A lone tryptophan, set in a loop, stands out among the tyrosines, lysines and arginines of this site on a bacterial DUF1801 domain-containing protein. The binder was an antibody Fv, and each candidate was compared with the baseline, the best design up to that point. Every structure and every effect on binding here came from a prediction model's assessment of the interface, and none was measured.

The target: MAYEQKTKVEELGVREYILGLEPERRRDDALKILEIYEQECPWPAKLWSGGMIGFGEYHYTYKTGHSGNAMRVGFAPRKPKFSIYTWLEEDERADLLARFGKHSTGVGCIYINKLADIDQEVLREMIRAAIRGMEKHYPEEK

The starting heavy and light chains: VH: EVQLQQSGTVLARPGTSVKMSCKASGYDSIFYSIHWVKQRPGQGLEWIGSIFPFFGIINYKQKFKGKAKLTAVTSASTAYMEVNSLTNEDSAVYYCTRSDEDDDGYYWGQGTLVTVSA VL: DIQMTQTTSSLSASLGDRVTIGCRASQDNIIGVNWYQQKPDGAVRLLIYYSDYLASGVPSRFSGSGSGTHFSLTISNLEQEDIGTYFCHQYYNDRLTFGSGTKLEIK

This is the structural model for those sequences.
């Protein structure tokens, strides 16, 4: 069976996707989070499959030769939460999360219920830290 | 839909090691974690640790640090756990469970029975 | 770490009954809890995720509720196949935590 990457860039625009979200408060939070990411990221937002809003792109290759592309940072407006897709060094992660506000964690991502529950400046710090970490491991090609 | 197939029953002697596997099949996500869970006879479920292959993140419950070793071969969609220095307390069913972080998928393997006896 | 408490270790009920199994977390976690059924043969099945979302293929007689630190699983119209042990479970700080389980038996 041929390998097929599940997560791919979609044709639908990010803002079009967000404007279809319900209820209005979730839509408004998604727009504000988008603005925060756009201000911190040097790349435009793209809608990836599964409702993920991603910034930047890197190419990965497994030792067996399987390869694909993924976003460098991003978020997803999920129901009932927002998923924050960041990669943070362990010591930076602990410091940032201690100051972030109300959240939960899974391996490799952070969940928030609503934007009002967290410190937006800490979110900006987290995005910047994740961009640095991704660049260290997957430098952009020139 | 992801299905998890775990390796078969292991009969082991005290002091040896066992390495068990957990293979995912079906359409796959890149944003997932594999967790390993221990259940002794008549007991509840105990988390051992997790691996997030995309970022190379591995976490262990403190009592299992140095006792269990988690690895993954992403090209084969297979996660592994090795348990060393086996004693009777390690006799248990070991489950792998997978959480797909990007679509809220939650999957469990069928379990691997490990029996340690002299 | 979060502690998950299921104070009822076993529960005996009759076919057709409505049973409720409780679970308490030591801290508020915004994702809530998952509920799992473990059959007598050891097979584990997800029933409920995010506290009240029914997992695919699970009968609608199962339902979840609760928020914050108090959660429950309800089985209406109890059937023979519902025999097993029910666990609540939660992510917190990259770790899984399980309740001790509630064994359900049919009278």
């Amino acid at each position: 069976m041929a390998y097929e990457q599940k997560t791919k860039v979609e044709e639908l625009g990010v803002r079009e996707y967000i404007l279809g979200l319900e209820p209005e408060r979730r839509r408004d939070d998604a727009l504000k989070i988008l603005e925060i990411y756009e201000q911190e990221c040097p790349w435009p937002a793209k809608l990836w499959s599964g409702g993920m809003i991603g910034f930047g792109e890197y190419h990965y290759t497994y030792k067996t030769g399987h390869s694909g592309n993924a976003m460098r940072v991003g978020f997803a407006p999920r129901k009932p939460k927002f998923s924050i897709y960041t990669w943070l060094e362990e010591d930076e992660r602990a410091d940032l999360l201690a100051r972030f506000g109300k959240h939960s964690t899974g391996v490799g991502c952070i969940y928030i219920n609503k934007l009002a529950d967290i410190d937006q400046e800490v979110l900006r710090e987290m995005i910047r830290a994740a961009i640095r970490g991704m660049e260290k491991h997957y430098p952009e090609e020139k | 839909e992801v299905q998890l197939q775990q390796s078969g029953t292991v009969l082991a002697r005290p002091g040896t090691s066992v390495k068990m596997s957990c293979k995912a099949s079906g359409y796959d996500s890149i944003f997932y974690s594999i967790h390993w869970v221990k259940q002794r006879p008549g007991q509840g479920l105990e988390w051992i640790g997790s691996i997030f292959p995309f970022f190379g993140i591995i976490n262990y419950k403190q009592k299992f640090k140095g006792k269990a070793k988690l690895t993954a071969v992403t090209s084969a969609s297979t996660a592994y756990m090795e348990v060393n220095s086996l004693t009777n307390e390690d006799s248990a069913v070991y489950y792998c469970t997978r959480s797909d972080e990007d679509d809220d998928g939650y999957y469990w393997g069928q379990g691997t029975l490990v029996t340690v006896s002299a | 770490d979060i502690q998950m408490t299921q104070t009822t270790s076993s529960l005996s009920a009759s076919l057709g009954d409505r049973v409720t199994i409780g679970c308490r977390a030591s801290q508020d976690n915004i994702i809530g809890v998952n509920w799992y059924q473990q059959k007598p043969d050891g097979a584990v099945r997800l029933l409920i995720y995010y506290s009240d979302y029914l997992a695919s293929g699970v009968p609608s007689r199962f339902s979840g509720s609760g928020s914050g630190t108090h959660f429950s699983l309800t089985i209406s119209n109890l059937e023979q196949e519902d025999i097993g042990t029910y666990f609540c479970h939660q992510y917190y700080n990259d770790r899984l935590t399980f309740g001790s389980g509630t064994k359900l038996e049919i009278k």

Numbering runs sequentially along each chain and follows no antibody scheme. At the start, the heavy loops reached target K6, Y60, W87 and V107, while the light loops covered target K81, R93 and the strands around S104 and Y111.

The first candidate changed F to D at heavy position 52 and I to Y at light position 31, and it underperformed badly in silico. Heavy F52 had rested on target V107 and G108, and light I31 on target K81, S104 and Y111. The model could not place the variant reliably. A charge against a nonpolar patch and a bulky ring in a snug spot were both plausible causes.

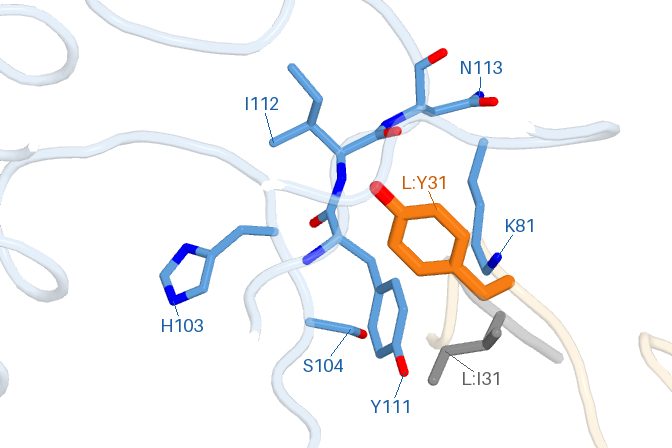
I to Y at light position 31, overlaid on the earlier pose near target K81, S104 and Y111, with the old side chain gray, the new one orange and target residues blue. In every panel, a dashed line is a polar contact in that particular model; the text follows the consensus of the predictions, so the two can differ.

Changing S to F at heavy position 29 and F to Y at heavy position 52 was predicted to be harmless. Heavy Y52 still lay against target V107, suggesting that an aromatic ring could do the job with or without a hydroxyl. Heavy F29 only grazed target Y3. As the pose shifted, heavy D28 picked up target K6 and T7, while heavy D103 lost its salt bridge to K6.

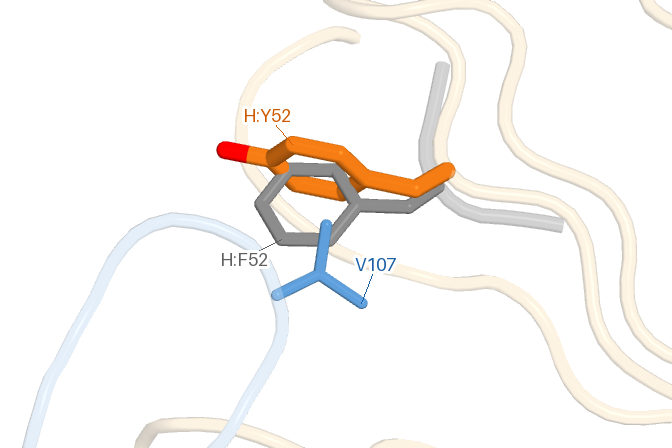
F to Y at heavy position 52 beside target V107, with the old binder overlaid on the new pose.

F to L at heavy position 52, together with I to D at heavy position 57, was computed to be unfavorable. Both original residues had been near target V107, though I57 only brushed it, and no reliable pose emerged. Leucine may have been a poor substitute for a flat ring, or aspartate an unwelcome neighbor for valine.

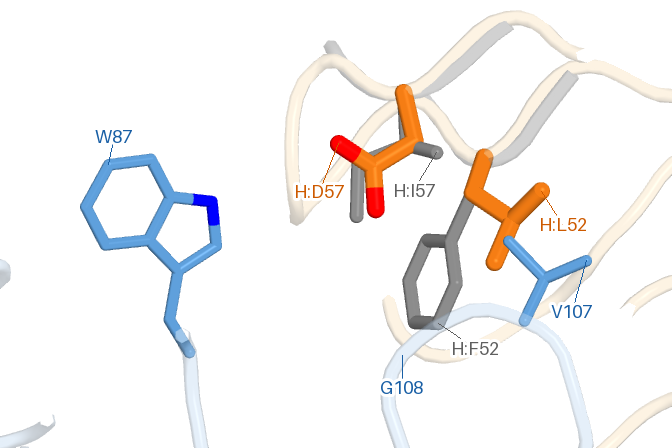
F to L at heavy position 52 and I to D at heavy position 57, overlaid on the earlier pose near target W87, V107 and G108.

A candidate with D to G at heavy position 103 and Y to S at light position 53 performed about like the baseline in silico. It gave up the aspartate's salt bridge to target K6 and the tyrosine's contact with target K79. Heavy D102 paired with target R78 in the shifted pose, which may have compensated.

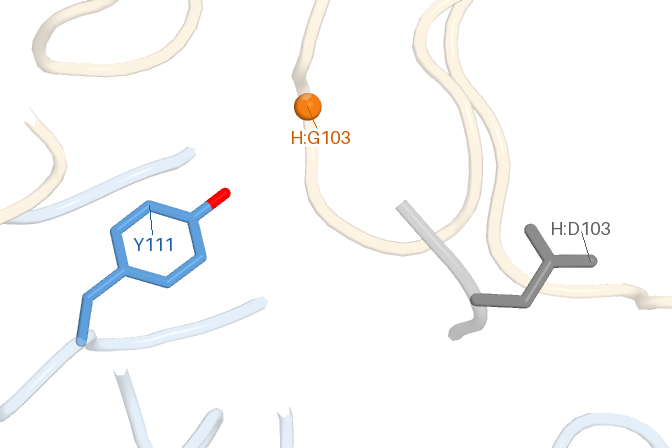
D to G at heavy position 103 near target Y111, with the old binder overlaid on the new pose.

S to F at heavy position 29 returned alongside D to A at light position 94, and the pair was predicted to be harmful. Light D94 had formed a salt bridge with target R93 and touched V107, and the variant had no dependable pose. Because heavy F29 had been tolerated in another pairing, the missing aspartate was the likelier cause.

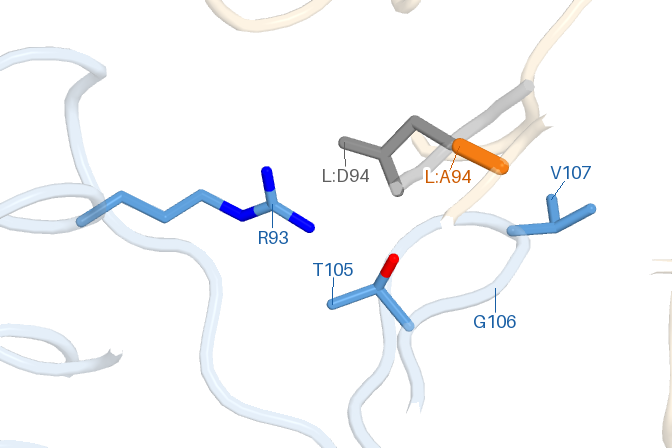
D to A at light position 94, with target R93, T105, G106 and V107.

The combination of S to A at heavy position 50 and D to N at light position 28 was computed to be neutral. Heavy 50 skimmed target V107 with either side chain, and light 28 made no lasting contact. The pose moved, bringing heavy F31 against target M71, with no clear benefit.

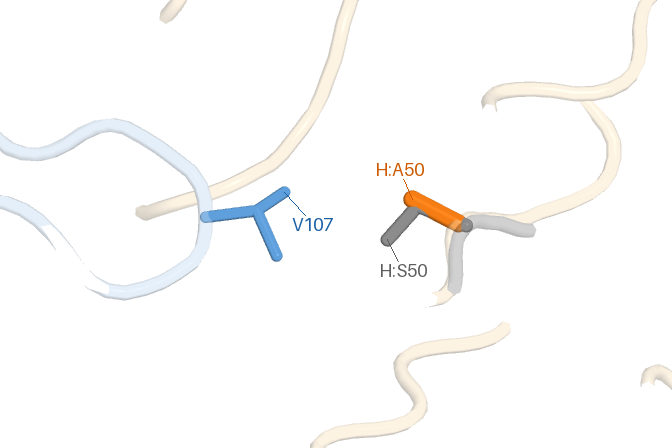
S to A at heavy position 50, next to target V107.

I to V at heavy position 30 with D to F at heavy position 104 made little difference in silico. The smaller valine kept the contact with target Y60. Heavy 104 stayed at the margin, trading a faint touch on target K81 for one on Y111, so its new ring found little to cover.

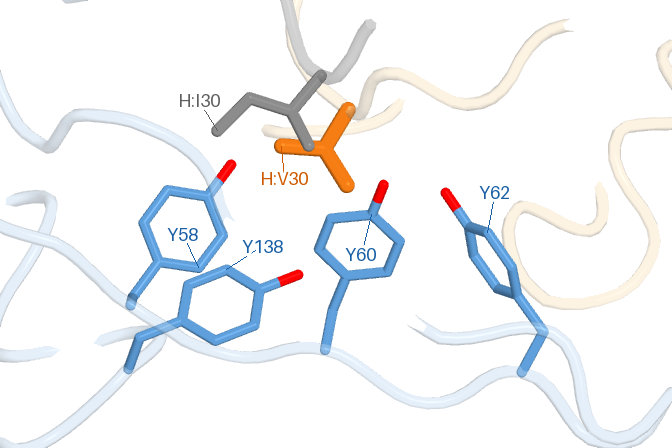
I to V at heavy position 30 among target Y58, Y60, Y62 and Y138, with the old binder overlaid on the new pose.

With F to R at heavy position 55 and D to E at heavy position 102, the next candidate outperformed the baseline by a wide margin in silico. Heavy R55 kept the contact with target W87 and added a hydrogen bond to the backbone of T86. Arginine can lie against an aromatic ring while donating hydrogen bonds, which phenylalanine cannot do. Heavy D102 had made a backbone hydrogen bond with target R78, whereas the longer E102 reached target K6 and hydrogen-bonded to T7.

The pose shifted too, setting heavy F31 against target Y60 and breaking the salt bridge from light D94 to target R93. Neither change could be credited alone, and both entered the baseline.

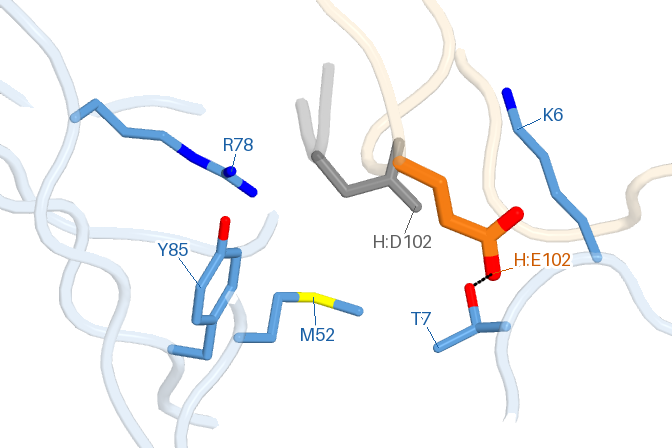
D to E at heavy position 102, with target K6, T7, M52, R78 and Y85.

Changing E to Q at heavy position 102 and Y to Q at light position 50 was computed to be strongly unfavorable. Heavy Q102 lost hold of target K6 and T7. Light Y50 had lain against target P80 and K81 and hydrogen-bonded to the lysine, which Q50 merely grazed. Heavy I30 and F31 also came off target Y60. The lost charge, the lost ring or both could have been responsible.

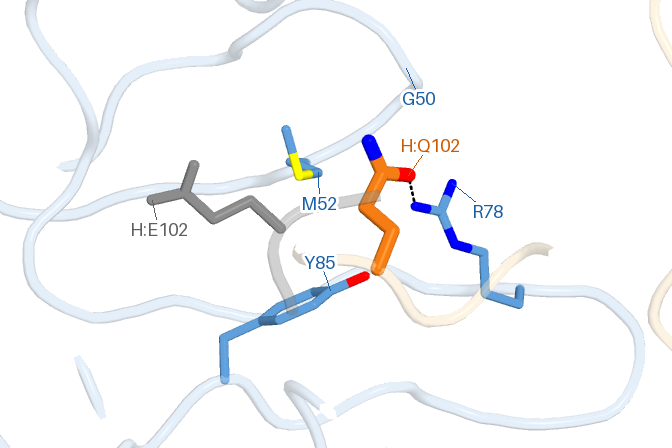
E to Q at heavy position 102 near target M52, R78 and Y85, with the old binder overlaid on the new pose.

I to V at heavy position 30 plus I to S at light position 30 was predicted to be very harmful. Heavy I30 had touched target Y60 and Y62, and light I30 had covered target K102, H103, S104 and I112. The variant could not be placed with confidence. Since heavy V30 had been tolerated on the earlier baseline, suspicion fell on the small, polar serine.

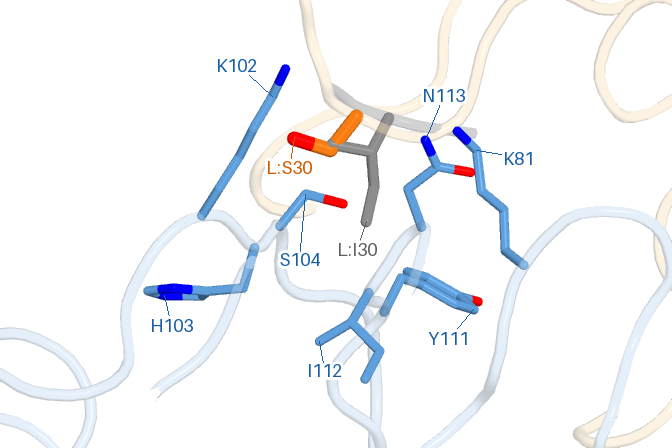
I to S at light position 30, with target K102, H103, S104 and I112.

G to F at heavy position 105 and Y to E at light position 91 were together predicted to be helpful, and both were carried forward. Light Y91 had touched target G106 and hydrogen-bonded to the backbone of V107. Light E91 instead settled against target T105, bonding backbone to backbone and making a further hydrogen bond. Light N29 likewise paired with the backbone of target H103.

A strand edge offers just such hydrogen-bonding partners, and the gains apparently outweighed the hydrogen bonds lost by heavy R55, heavy E102 and light Y50. Heavy 105 had no steady target contact before or after, though an indirect contribution remained possible.

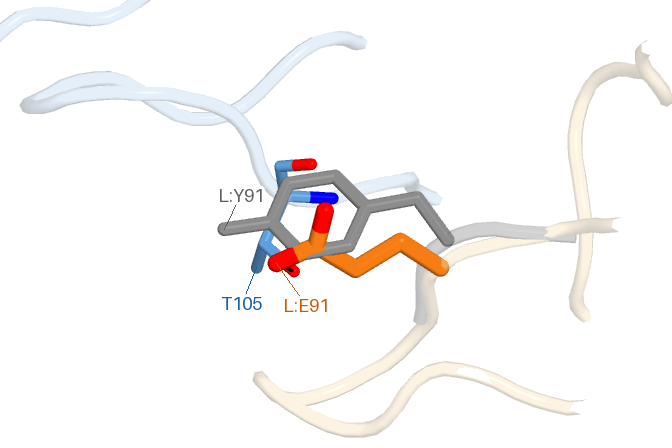
Y to E at light position 91 beside target T105, with the old binder overlaid on the new pose.

Against this baseline, R to F at heavy position 55 with D to G at light position 94 underperformed severely in silico. The restored phenylalanine only skimmed target W87, where arginine had made firm contact. Light D94 had regained its salt bridge to target R93, which glycine could not form. Heavy I30 and F54 also slipped off target Y62, so the damage may have involved both chains.

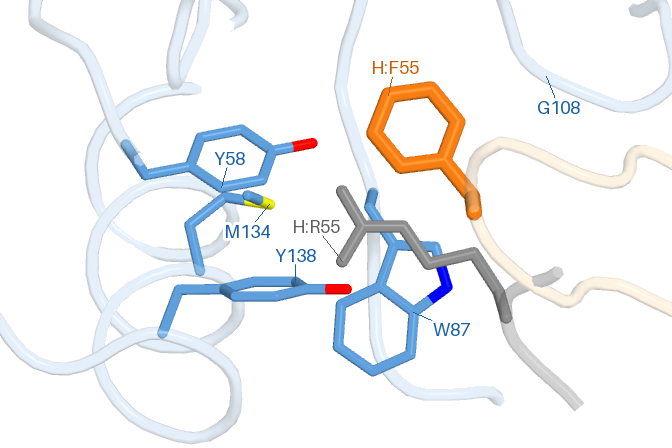
R to F at heavy position 55, with target Y58, W87 and G108.

Pairing I to L at light position 31 with D to G at light position 94 was computed to be highly unfavorable. Light I31 had spanned target K102 to S104 and Y111 to N113, while L31 met just K81, S104 and Y111. Light G94 retained a backbone hydrogen bond with target T105 but lost R93. Side-chain shape may have mattered at light 31, though the glycine could also explain the drop.

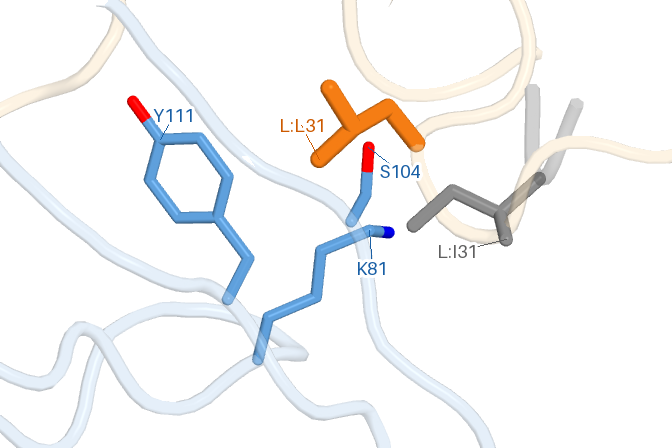
I to L at light position 31 near target K81, S104 and Y111, with the old binder overlaid on the new pose.

V to G at light position 33 and D to S at light position 52 proved very harmful in the prediction. Neither position had a steady target contact before or after, so direct contacts did not explain it. Glycine may have loosened the first light loop, since light N29 lost its backbone pairing with target H103 as the pose moved.

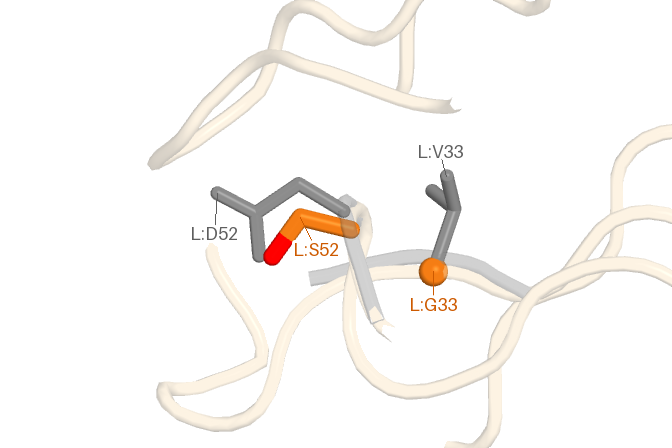
V to G at light position 33 and D to S at light position 52, with the old binder overlaid on the new pose and no target residue close enough to draw.

The best design carried heavy R55, E102 and F105 and light E91. It far outperformed the start in silico, although its interface was predicted with only moderate confidence.

Its sequences: VH: EVQLQQSGTVLARPGTSVKMSCKASGYDSIFYSIHWVKQRPGQGLEWIGSIFPFRGIINYKQKFKGKAKLTAVTSASTAYMEVNSLTNEDSAVYYCTRSDEEDDFYYWGQGTLVTVSA VL: DIQMTQTTSSLSASLGDRVTIGCRASQDNIIGVNWYQQKPDGAVRLLIYYSDYLASGVPSRFSGSGSGTHFSLTISNLEQEDIGTYFCHQEYNDRLTFGSGTKLEIK

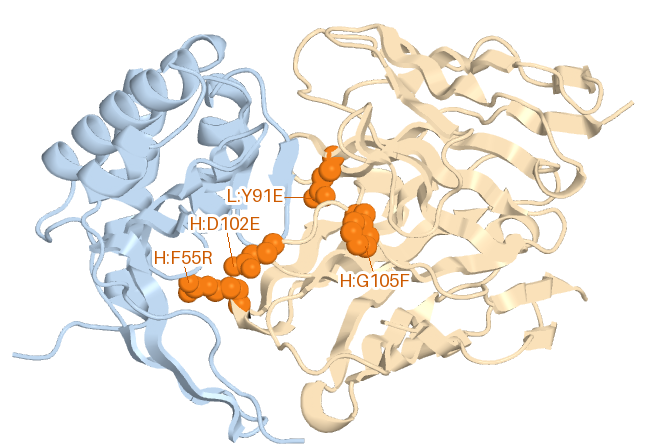
The final complex, with the target pale blue, the binder pale orange and side chains that differ from the start as orange spheres.

For this target, the predictions favored a heavy chain that covered the aromatic patch: nonpolar side chains at heavy 30, 31 and 54 around target Y60 and Y62, an aromatic ring at heavy 52 over target V107 and G108, and arginine at heavy 55 against target W87. Heavy E102 arrived with the largest predicted gain but was not among the final contacts, so its role stayed uncertain.

On the light chain, they favored hydrogen bonds from positions 29, 91, 93 and 94 along target H103 to T105, with glutamate at light 91. They also favored isoleucines at light 30 and 31, tyrosine at light 50 by target P80 and K81, and aspartate at light 94 facing target R93. Because changes came in pairs, these preferences are inferences. The predictions argued against losing the ring at heavy 52, stripping the charge from light 94, reshaping the light isoleucines, or assuming that a residue without target contacts was free to change.